Shaping an antibody Fv to a bacterial pterin-4-alpha-carbinolamine dehydratase

An aspartate set between two glycines and a proline marks one edge of the site on this target, a putative bacterial pterin-4-alpha-carbinolamine dehydratase. From that loop the site runs across a helix to an acidic strand. All structures and outcomes described here come from computation, and none has been measured experimentally.

Target sequence: MKNVKDLKSGVCIPCEQGGDPMNASQISNYTSQVPQWEVIDKENVAKLMRKFKFKNFIEAISFADKVGALAEKNGHHPKLIVEWGKVTVFWWTHAVGGLHRNDFIMAAKTDDLSIY

Starting Fv: VH: DVQLQESGPSLVKPSQTLSLTCSVTGDSISRGYWSWIRKFPGNRLEYMGYVPKSSPPYYNPSLKSRISITRDTSKNQYYLDLNSVTTEDTATYYCANGLLYYWGQGTLVTVSA VL: DIVLTQSPATLSVTPGNSVSLSCRASQSISNFLHWYQQKSHESPRLLIKFAKQLQSGIPSRFSGSGSGTDFTLSINSVETEDFGMYFCQQLATEPPTFGGGTKLEIK

Folding the sequences together gives this model.
């Protein structure tokens, strides 16, 4: 309840270069606030992933542009895969090699974009 | 992709230190968290601890101060030391990544006089 | 520590039939539960993440449900390759803990 509101209103903060990513317990505490995001692990780098569906390519590009603007505003940037009718969004923090609170903040803000 | 392999002695005498190595291929251990887990006879699993990149290791309180987990990034290996073992430490020992998504094959260690 | 109680301890099933395996937590763990399969002389294989998310490469006949304290792993139309041990594992608090397992065997 209170944690979901905290994430989407959260402020990304600079993270220490070379610091540790979140451990499994820390990740678990935040995943309930972004239940549509999957925690994946590629080459021991934990990432948040969500696929967003749209009716055509133009709508997918439009959503990707909104995510891009969100990323620039917050100083934290995703990987995006844009396909006909689908955008796959990945959040992780390169500086720590995994997940950071910023990634959950951005996932929650990304979810807000899709409600329109 | 990532593969983990445990190695070390299969037999250790009581009161000695059990020392195991996990060799990681397909990724660098300089990133993320690296774990040790053991499975006792009778199929009970116990999480032992992890070593992160820069913070101190985490150890299960049940192992008190008997456990040490360290790493050597130049060899892409991390290690388990369990001091003062007894026959109750007989188990199959596994290494795994921090989220426990990928596990090694396991190595049976028997503690016997 | 959070205790996970799995039931039944052993479940005998004829291939083609469907089964459900139970895992109950001693306190609420929200959705912070994983399911693993372990066959003889093999390492654990992750099946389900966070109660309901099917791991990549796992057949869709596997599914997970539940939240809070009661969780279920379901296998639709059991195949001969599915026999073995199944464990649940919680991530809500340190240390992570595991259930005692359910052995799925041929009837």
């Amino acid at each position: 309840m209170k944690n979901v509101k905290d994430l989407k209103s959260g402020v990304c903060i600079p993270c220490e270069q070379g610091g540790d990513p979140m451990n499994a317990s820390q990740i678990s505490n935040y995943t309930s606030q972004v239940p549509q995001w999957e925690v994946i692990d590629k080459e021991n780098v934990a990432k948040l992933m969500r696929k967003f569906k749209f009716k055509n390519f133009i709508e997918a590009i439009s959503f990707a542009d909104k995510v891009g603007a969100l990323a620039e505003k917050n100083g934290h940037h995703p990987k995006l895969i844009v396909e006909w009718g689908k955008v796959t969004v990945f959040w992780w923090t390169h500086a720590v090699g995994g997940l950071h609170r910023n990634d959950f903040i951005m996932a929650a803000k990304t979810d807000d974009l899709s409600i329109y | 992709d990532v593969q983990l392999q445990e190695s070390g002695p299969s037999l250790v005498k009581p009161s000695q230190t059990l020392s195991l190595t996990c060799s990681v291929t397909g990724d660098s251990i300089s990133r993320g968290y690296w774990s040790w887990i053991r499975k006792f006879p009778g199929n009970r699993l116990e999480y032992m601890g992890y070593v992160p990149k820069s913070s101190p290791p985490y150890y299960n309180p049940s192992l008190k101060s008997r456990i040490s987990i360290t790493r050597d990034t130049s060899k892409n290996q991390y290690y388990l030391d369990l001091n003062s073992v007894t026959t109750e430490d007989t188990a199959t020992y596994y290494c795994a990544n921090g989220l426990l998504y990928y596990w090694g094959q396991g190595t049976l260690v028997t503690v016997s006089a | 520590d959070i205790v996970l109680t799995q039931s039944p301890a052993t479940l005998s099933v004829t291939p083609g039939n469907s089964v459900s395996l139970s895992c109950r937590a001693s306190q609420s763990i929200s959705n912070f539960l994983h399911w693993y399969q372990q066959k003889s002389h093999e390492s654990p294989r992750l099946l389900i993440k966070f109660a309901k998310q099917l791991q990549s490469g796992i057949p869709s006949r596997f599914s997970g449900s539940g939240s809070g304290t009661d969780f279920t792993l379901s296998i639709n139309s059991v195949e001969t390759e599915d026999f073995g041990m199944y464990f649940c594992q919680q991530l809500a608090t340190e240390p992570p803990t595991f259930g005692g397992g359910t052995k799925l065997e041929i009837k």

Numbering is sequential along each chain. Antibody residues are labelled VH or VL, and unlabelled residues belong to the target. Initially, CDR-H2 holds the loop at Asp20, CDR-H3 and the light chain meet the helix around Ala24 and Ser28, and both chains reach the strand from Glu38 to Asp41. Each candidate is made from, and compared with, the best design so far, called the parent.

The first candidate has leucine in place of VH Arg31, glutamate in place of VL Lys49 and phenylalanine in place of VL Leu91. It is a far poorer predicted binder, with no reliable pose. In the parent, the backbones of VH Arg31 and VL Leu91 bond to Asn44 and Ser28, while the framework residue VL Lys49 forms a salt bridge with Glu38. Reversing that charge plausibly causes repulsion, although any of the substitutions could contribute.

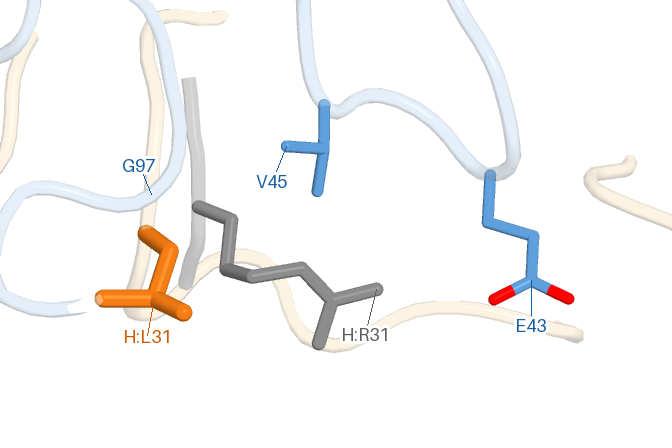
Leucine in place of VH Arg31 near Glu43, Val45 and Gly97, with the old side chain gray, the new one orange and target residues blue. Here and below, any dashes link polar atoms that lie close in one sampled model; some don't hold up in repeat predictions, and the text doesn't count them.

Alanine in place of VH Ser54, in CDR-H2, leaves predicted binding about the same. The hydrogen bond to Asp20 comes from the backbone, which alanine supplies equally well.

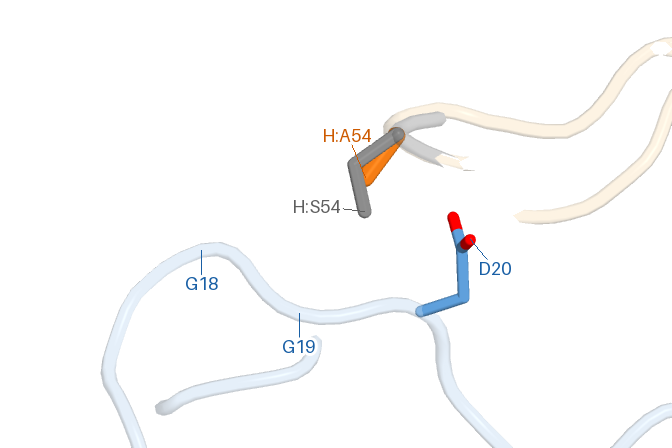
Alanine in place of VH Ser54 beside Gly18, Gly19 and Asp20.

With aspartate in place of neighbouring VH Ser55, the candidate is a comparable predicted binder. A side-chain hydrogen bond to Asp20 gives way to a close approach of like charges, but the backbone bond survives and may matter more.

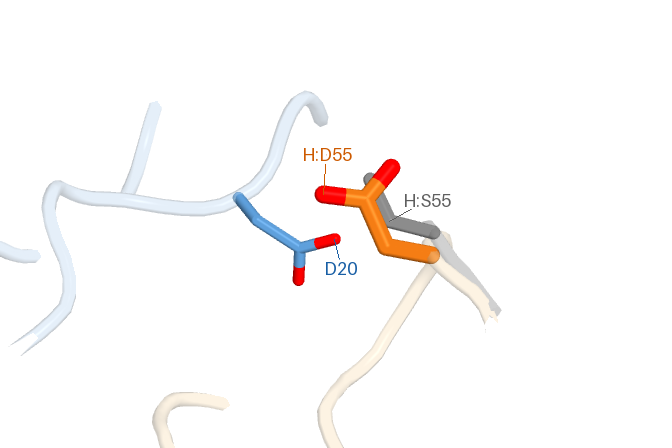
Aspartate in place of VH Ser55 beside Asp20.

Glycine in place of VH Pro52, leucine in place of VH Lys53 and glutamate in place of VH Ser55 together give a poorer predicted binder. All three original residues touch Asp20, and the candidate finds no dependable pose. Added flexibility and a more negative charge may unsettle CDR-H2 against this acidic loop.

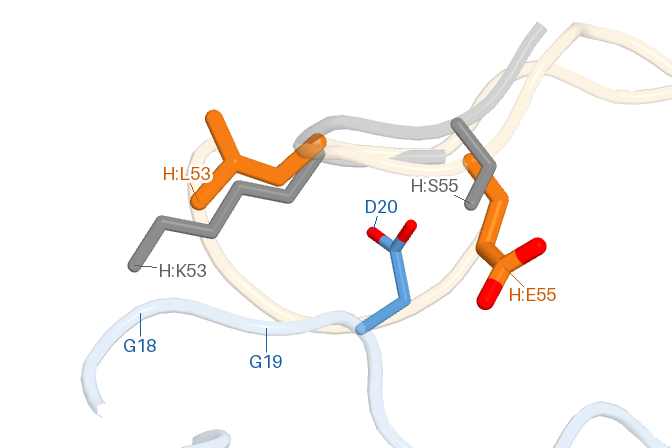
Leucine in place of VH Lys53 and glutamate in place of VH Ser55, laid onto the parent's pose near Gly18, Gly19 and Asp20.

Methionine in place of VH Leu99, in CDR-H3, makes a better predicted binder, which becomes the parent. Both side chains rest against Ala24, but the pose shifts, perhaps because unbranched methionine fits the helix more flexibly. VH Tyr101 gains a hydrogen bond to Asp41 and VL Phe32 reaches Ile27, while CDR-H1 lets go of Glu43 and Asn44.

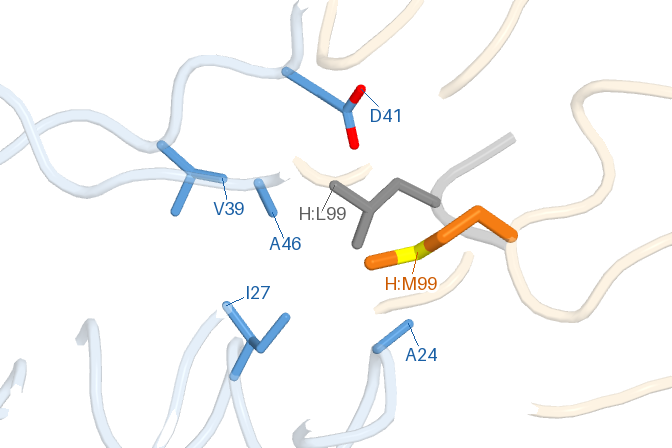
Methionine in place of VH Leu99 near Ala24, Ile27 and Val39.

The next candidate combines glutamine in place of VH Asn97, leucine in place of VL Gln53 and phenylalanine in place of VL Leu91. It is a much poorer predicted binder and lacks a trustworthy pose. In the parent, VH Asn97 bonds to Asn44, VL Leu91 lies against Ala24, and VL Gln53 bonds to the backbone of Val39 and Asp41. Leucine cannot replace that glutamine's polar side chain, though crowding by the other two substitutions is also possible.

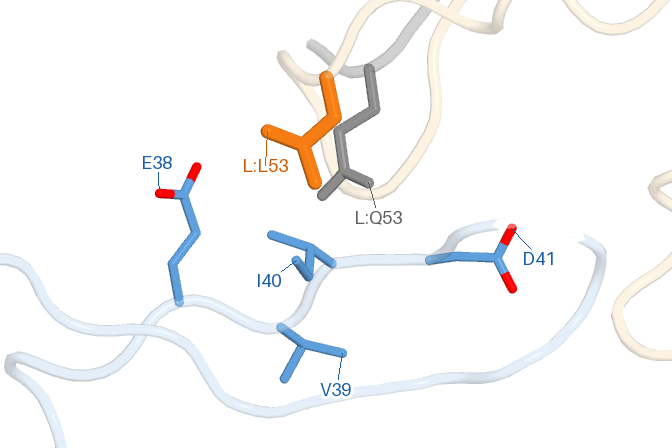
Leucine in place of VL Gln53 along the strand from Glu38 to Asp41.

Asparagine in place of VH Tyr101, tyrosine in place of VL Phe32 and isoleucine in place of VL Gln53 yield a far poorer predicted binder. No convincing pose emerges. The substitutions remove a ring that lies against and bonds to Asp41, add a hydroxyl to the ring covering Ile27 and Ser28, and take away the amide facing the strand. Their effects cannot be separated.

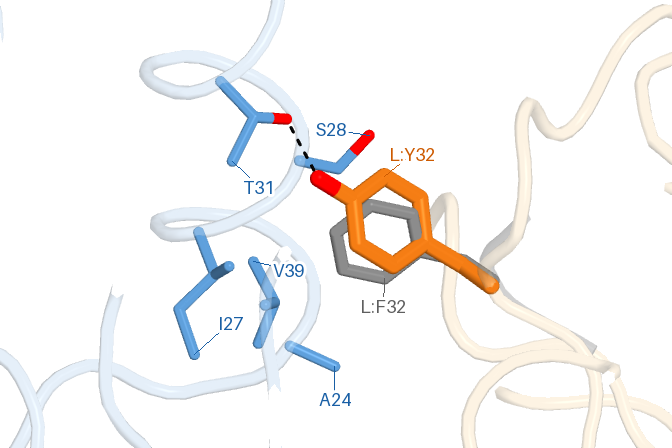
Tyrosine in place of VL Phe32 near Ile27, Ser28 and Thr31.

Phenylalanine in place of VH Tyr102, in CDR-H3, gives an equivalent predicted binder. The tyrosine only grazes Asn44. Phenylalanine sits more firmly against it, but VH Asn97 loses its bond to the same residue, so the changes may cancel.

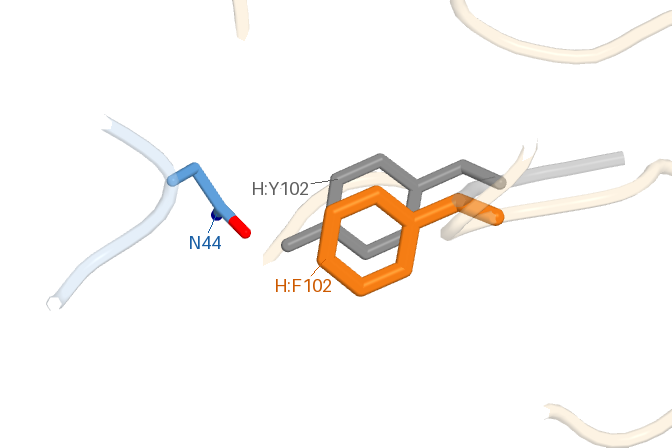
Phenylalanine in place of VH Tyr102 beside Asn44.

A candidate with glutamate in place of VH Tyr33, in CDR-H1, is a poorer predicted binder. The tyrosine covers Asp20, Pro21 and Asn23 and bonds to the Pro21 backbone, whereas glutamate offers only a hydrogen bond to Asn23. CDR-H2 also loses backbone bonds to Asp20, suggesting that exchanging the ring for an acid disturbs the hold on the whole loop.

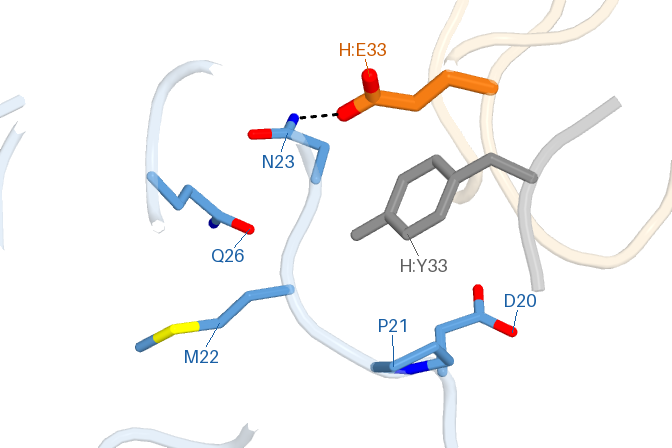
Glutamate in place of VH Tyr33 near Asp20, Pro21 and Asn23.

Threonine in place of VL Lys49 makes a poorer predicted binder. In this parent the lysine forms a salt bridge with Asp41 and bonds to its backbone. Short, uncharged threonine makes no lasting contact, which suggests that the strand rewards both reach and positive charge.

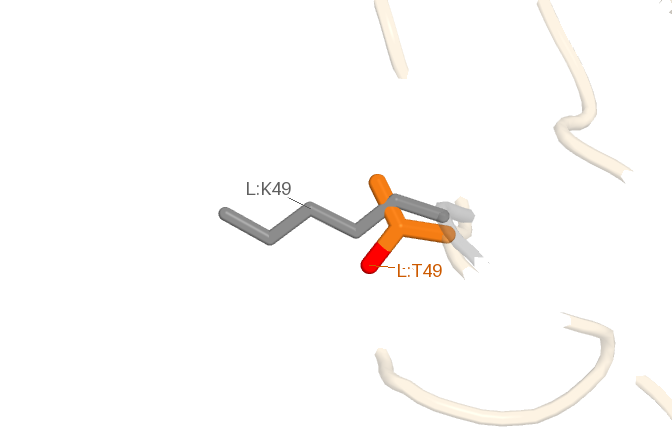
Threonine in place of VL Lys49, with the parent laid onto the new pose and no target residue close enough to draw.

Putting valine in place of VL Phe32, in CDR-L1, produces a poorer predicted binder. Valine still touches Ser28 but loses Ile27. The pose shifts, restoring the early CDR-H1 contacts with Glu43 and Asn44 and breaking the bond from VH Tyr101 to Asp41. The large ring apparently helps seat the Fv on the helix.

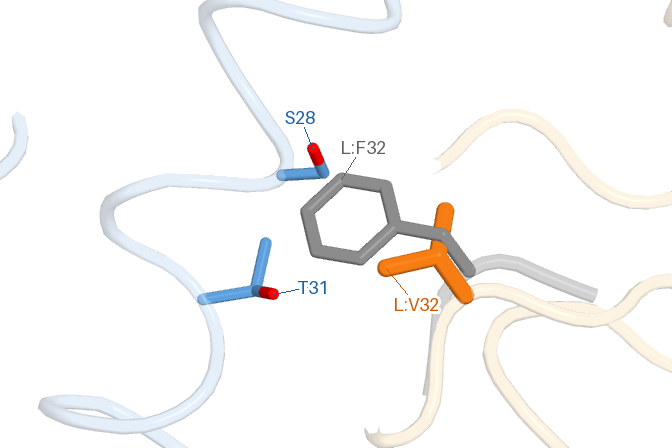
Valine in place of VL Phe32 near Ser28 and Thr31, with the parent laid onto the new pose.

Lysine in place of VH Ser54, methionine in place of VL Gln53 and serine in place of VL Glu94 add up to a poorer predicted binder. The lysine keeps the backbone bond to Asp20 and gains a salt bridge with Glu16. However, methionine retains only the packing against Ile40, and serine loses the hydrogen bond to Ser25. The lost bonds may outweigh the new charge pair.

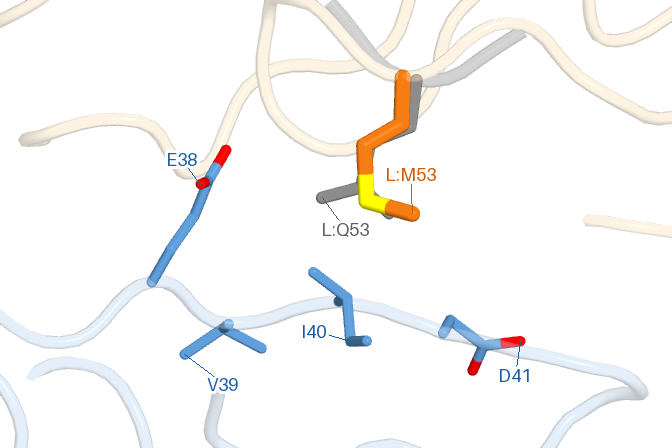
Methionine in place of VL Gln53 beside Val39, Ile40 and Asp41.

With serine in place of VH Pro52, the candidate is a better predicted binder and is carried forward. Neither residue does more than brush Asp20, so the effect is probably indirect, through the freer backbone. VH Arg31 now lies along Gly18, Gly19 and Pro21, while VH Tyr33 gives up its packing on Pro21 and CDR-H2 sheds some hydrogen bonds.

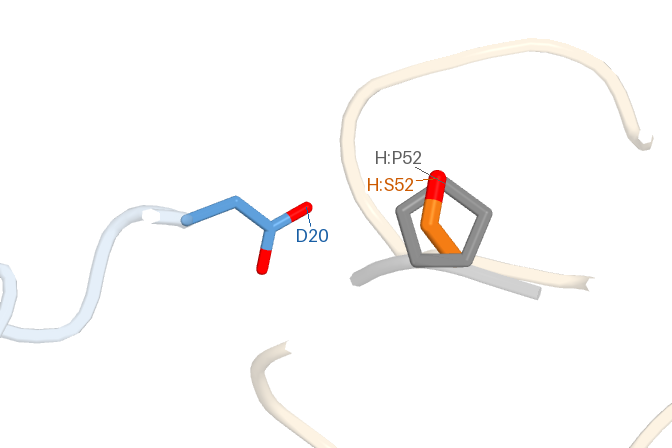
Serine in place of VH Pro52 near Asp20.

Phenylalanine in place of VH Tyr33 leaves a similar predicted binder. Contact with Asp20 and the bond to Pro21 disappear, but the ring still covers Asn23. Taken with the glutamate result, this suggests that the ring matters more than its hydroxyl.

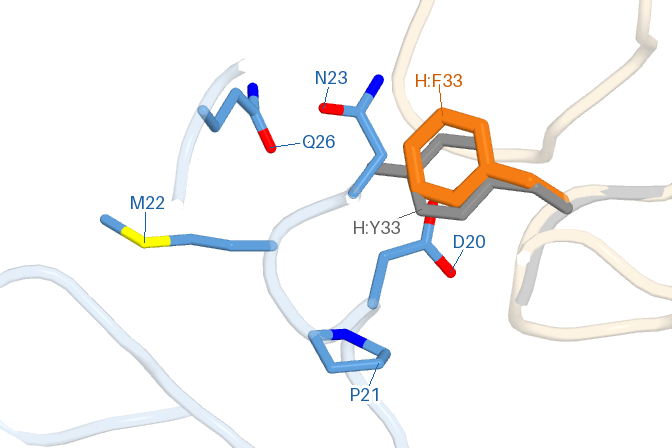
Phenylalanine in place of VH Tyr33 near Asp20, Pro21 and Asn23.

Asparagine in place of VL Leu91, in CDR-L3, makes little difference to predicted binding. The similarly sized polar residue still meets Ala24, so strict hydrophobicity seems unnecessary. Some VH contacts with Asp20, Pro21 and Val96 lapse without evident cost.

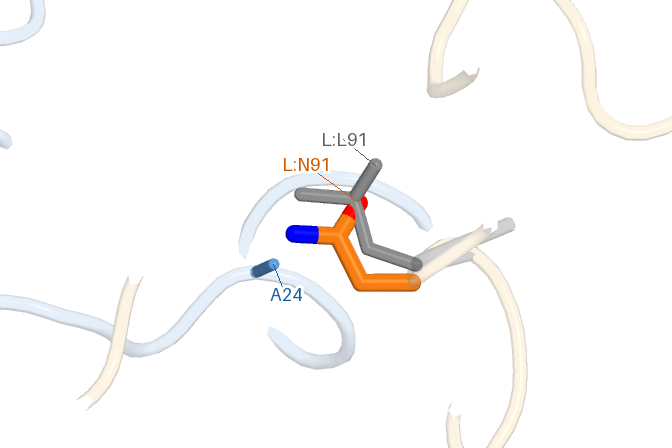
Asparagine in place of VL Leu91 beside Ala24.

Lysine in place of VL Thr93, aspartate in place of VL Glu94 and tyrosine in place of VL Pro96 give a better predicted binder, the new parent. Aspartate preserves the hydrogen bond to Ser25. The lysine now skims Ser25 and the tyrosine skims Asn23 through Ser25, from positions that had no stable contact. VL Leu91 gains a backbone-to-backbone bond with Ser25, while VH Tyr33 and VH Tyr50 lose bonds to Pro21 and Asn23. CDR-L3 may fit the helix more closely, but no single substitution can be credited.

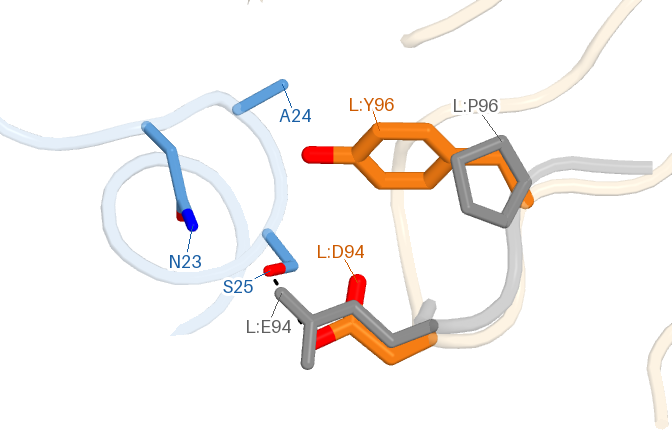
Aspartate in place of VL Glu94 and tyrosine in place of VL Pro96 near Asn23, Ala24 and Ser25.

A candidate carrying lysine in place of VH Ser54, glycine in place of VH Ser55 and glutamate in place of VL Asp94 is a poorer predicted binder. VH Ser54 now bonds to Asp20 through both backbone and side chain, whereas lysine only grazes Asp20 and Glu16. Glycine drops a faint contact with Gln26, and glutamate keeps the bond to Ser25. The loosened hold on Asp20 is a likely cause.

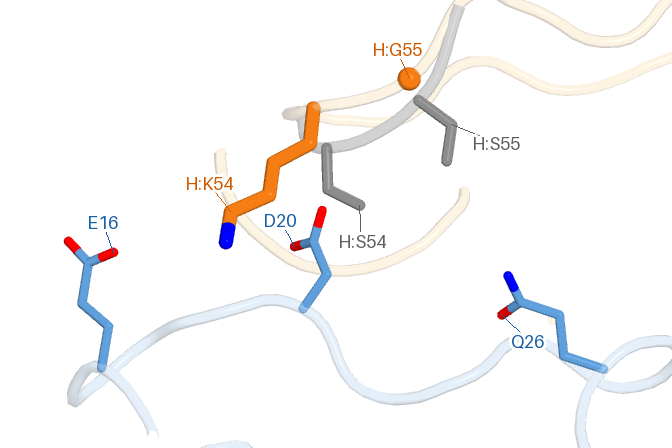
Lysine in place of VH Ser54 and glycine in place of VH Ser55 near Glu16, Asp20 and Gln26.

On its own, glutamate in place of VL Asp94 is about as good a predicted binder as the parent. Either acid bonds to Ser25. VL Leu91 loses its backbone bond there, while VH Tyr50 regains Asn23. This points to the CDR-H2 substitutions for the preceding loss, and to VL Lys93, VL Tyr96 or both for the earlier gain.

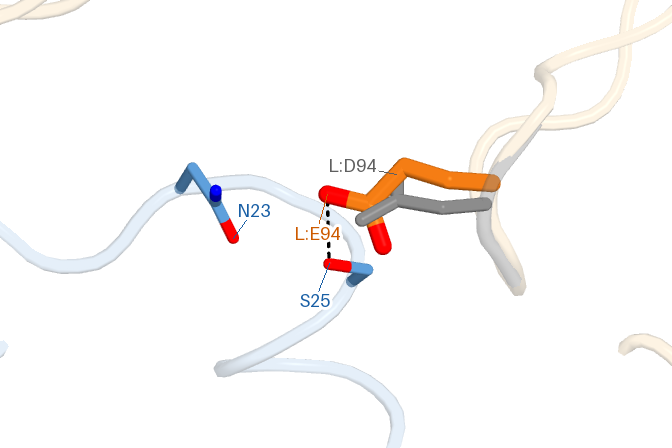
Glutamate in place of VL Asp94 near Asn23 and Ser25.

The best design therefore carries VH Ser52 and VH Met99 with VL Lys93, VL Asp94 and VL Tyr96. It is a far better predicted binder than the starting Fv, although its modelled interface is only moderately certain.

Final Fv: VH: DVQLQESGPSLVKPSQTLSLTCSVTGDSISRGYWSWIRKFPGNRLEYMGYVSKSSPPYYNPSLKSRISITRDTSKNQYYLDLNSVTTEDTATYYCANGMLYYWGQGTLVTVSA VL: DIVLTQSPATLSVTPGNSVSLSCRASQSISNFLHWYQQKSHESPRLLIKFAKQLQSGIPSRFSGSGSGTDFTLSINSVETEDFGMYFCQQLAKDPYTFGGGTKLEIK

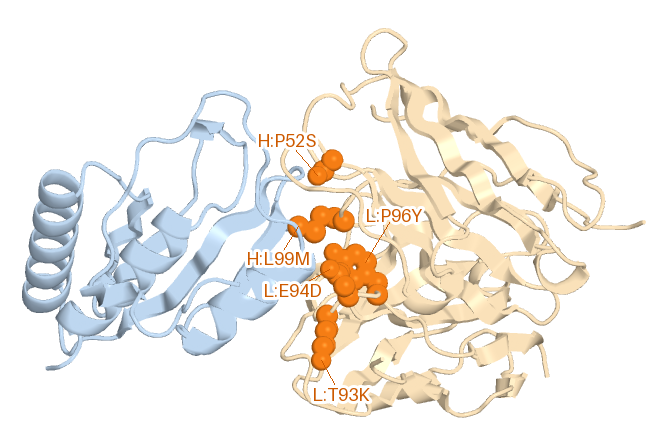
The final complex, with the target pale blue, the Fv pale orange and the side chains that differ from the start as orange spheres.

The predictions favor a binder that holds all three parts of the site. At the Asp20 loop, they favor backbone hydrogen bonds, serine at VH 52, a small residue at VH 54 and an aromatic ring at VH 33. Along the helix, they favor methionine at VH 99, phenylalanine at VL 32 and either acid at VL 94, flanked by the lysine and tyrosine tested together. At the strand, they favor lysine at VL 49 to pair with Asp41, probably supported by glutamine at VL 53 and tyrosine at VH 101.

The substitutions to avoid, on these predictions, are an acid at VH 33, a small side chain at VL 32 and loss of the charge at VL 49. Hydrophobic residues at VL 53, phenylalanine at VL 91 and lysine at VH 54 also warrant caution, although each appears only alongside other substitutions.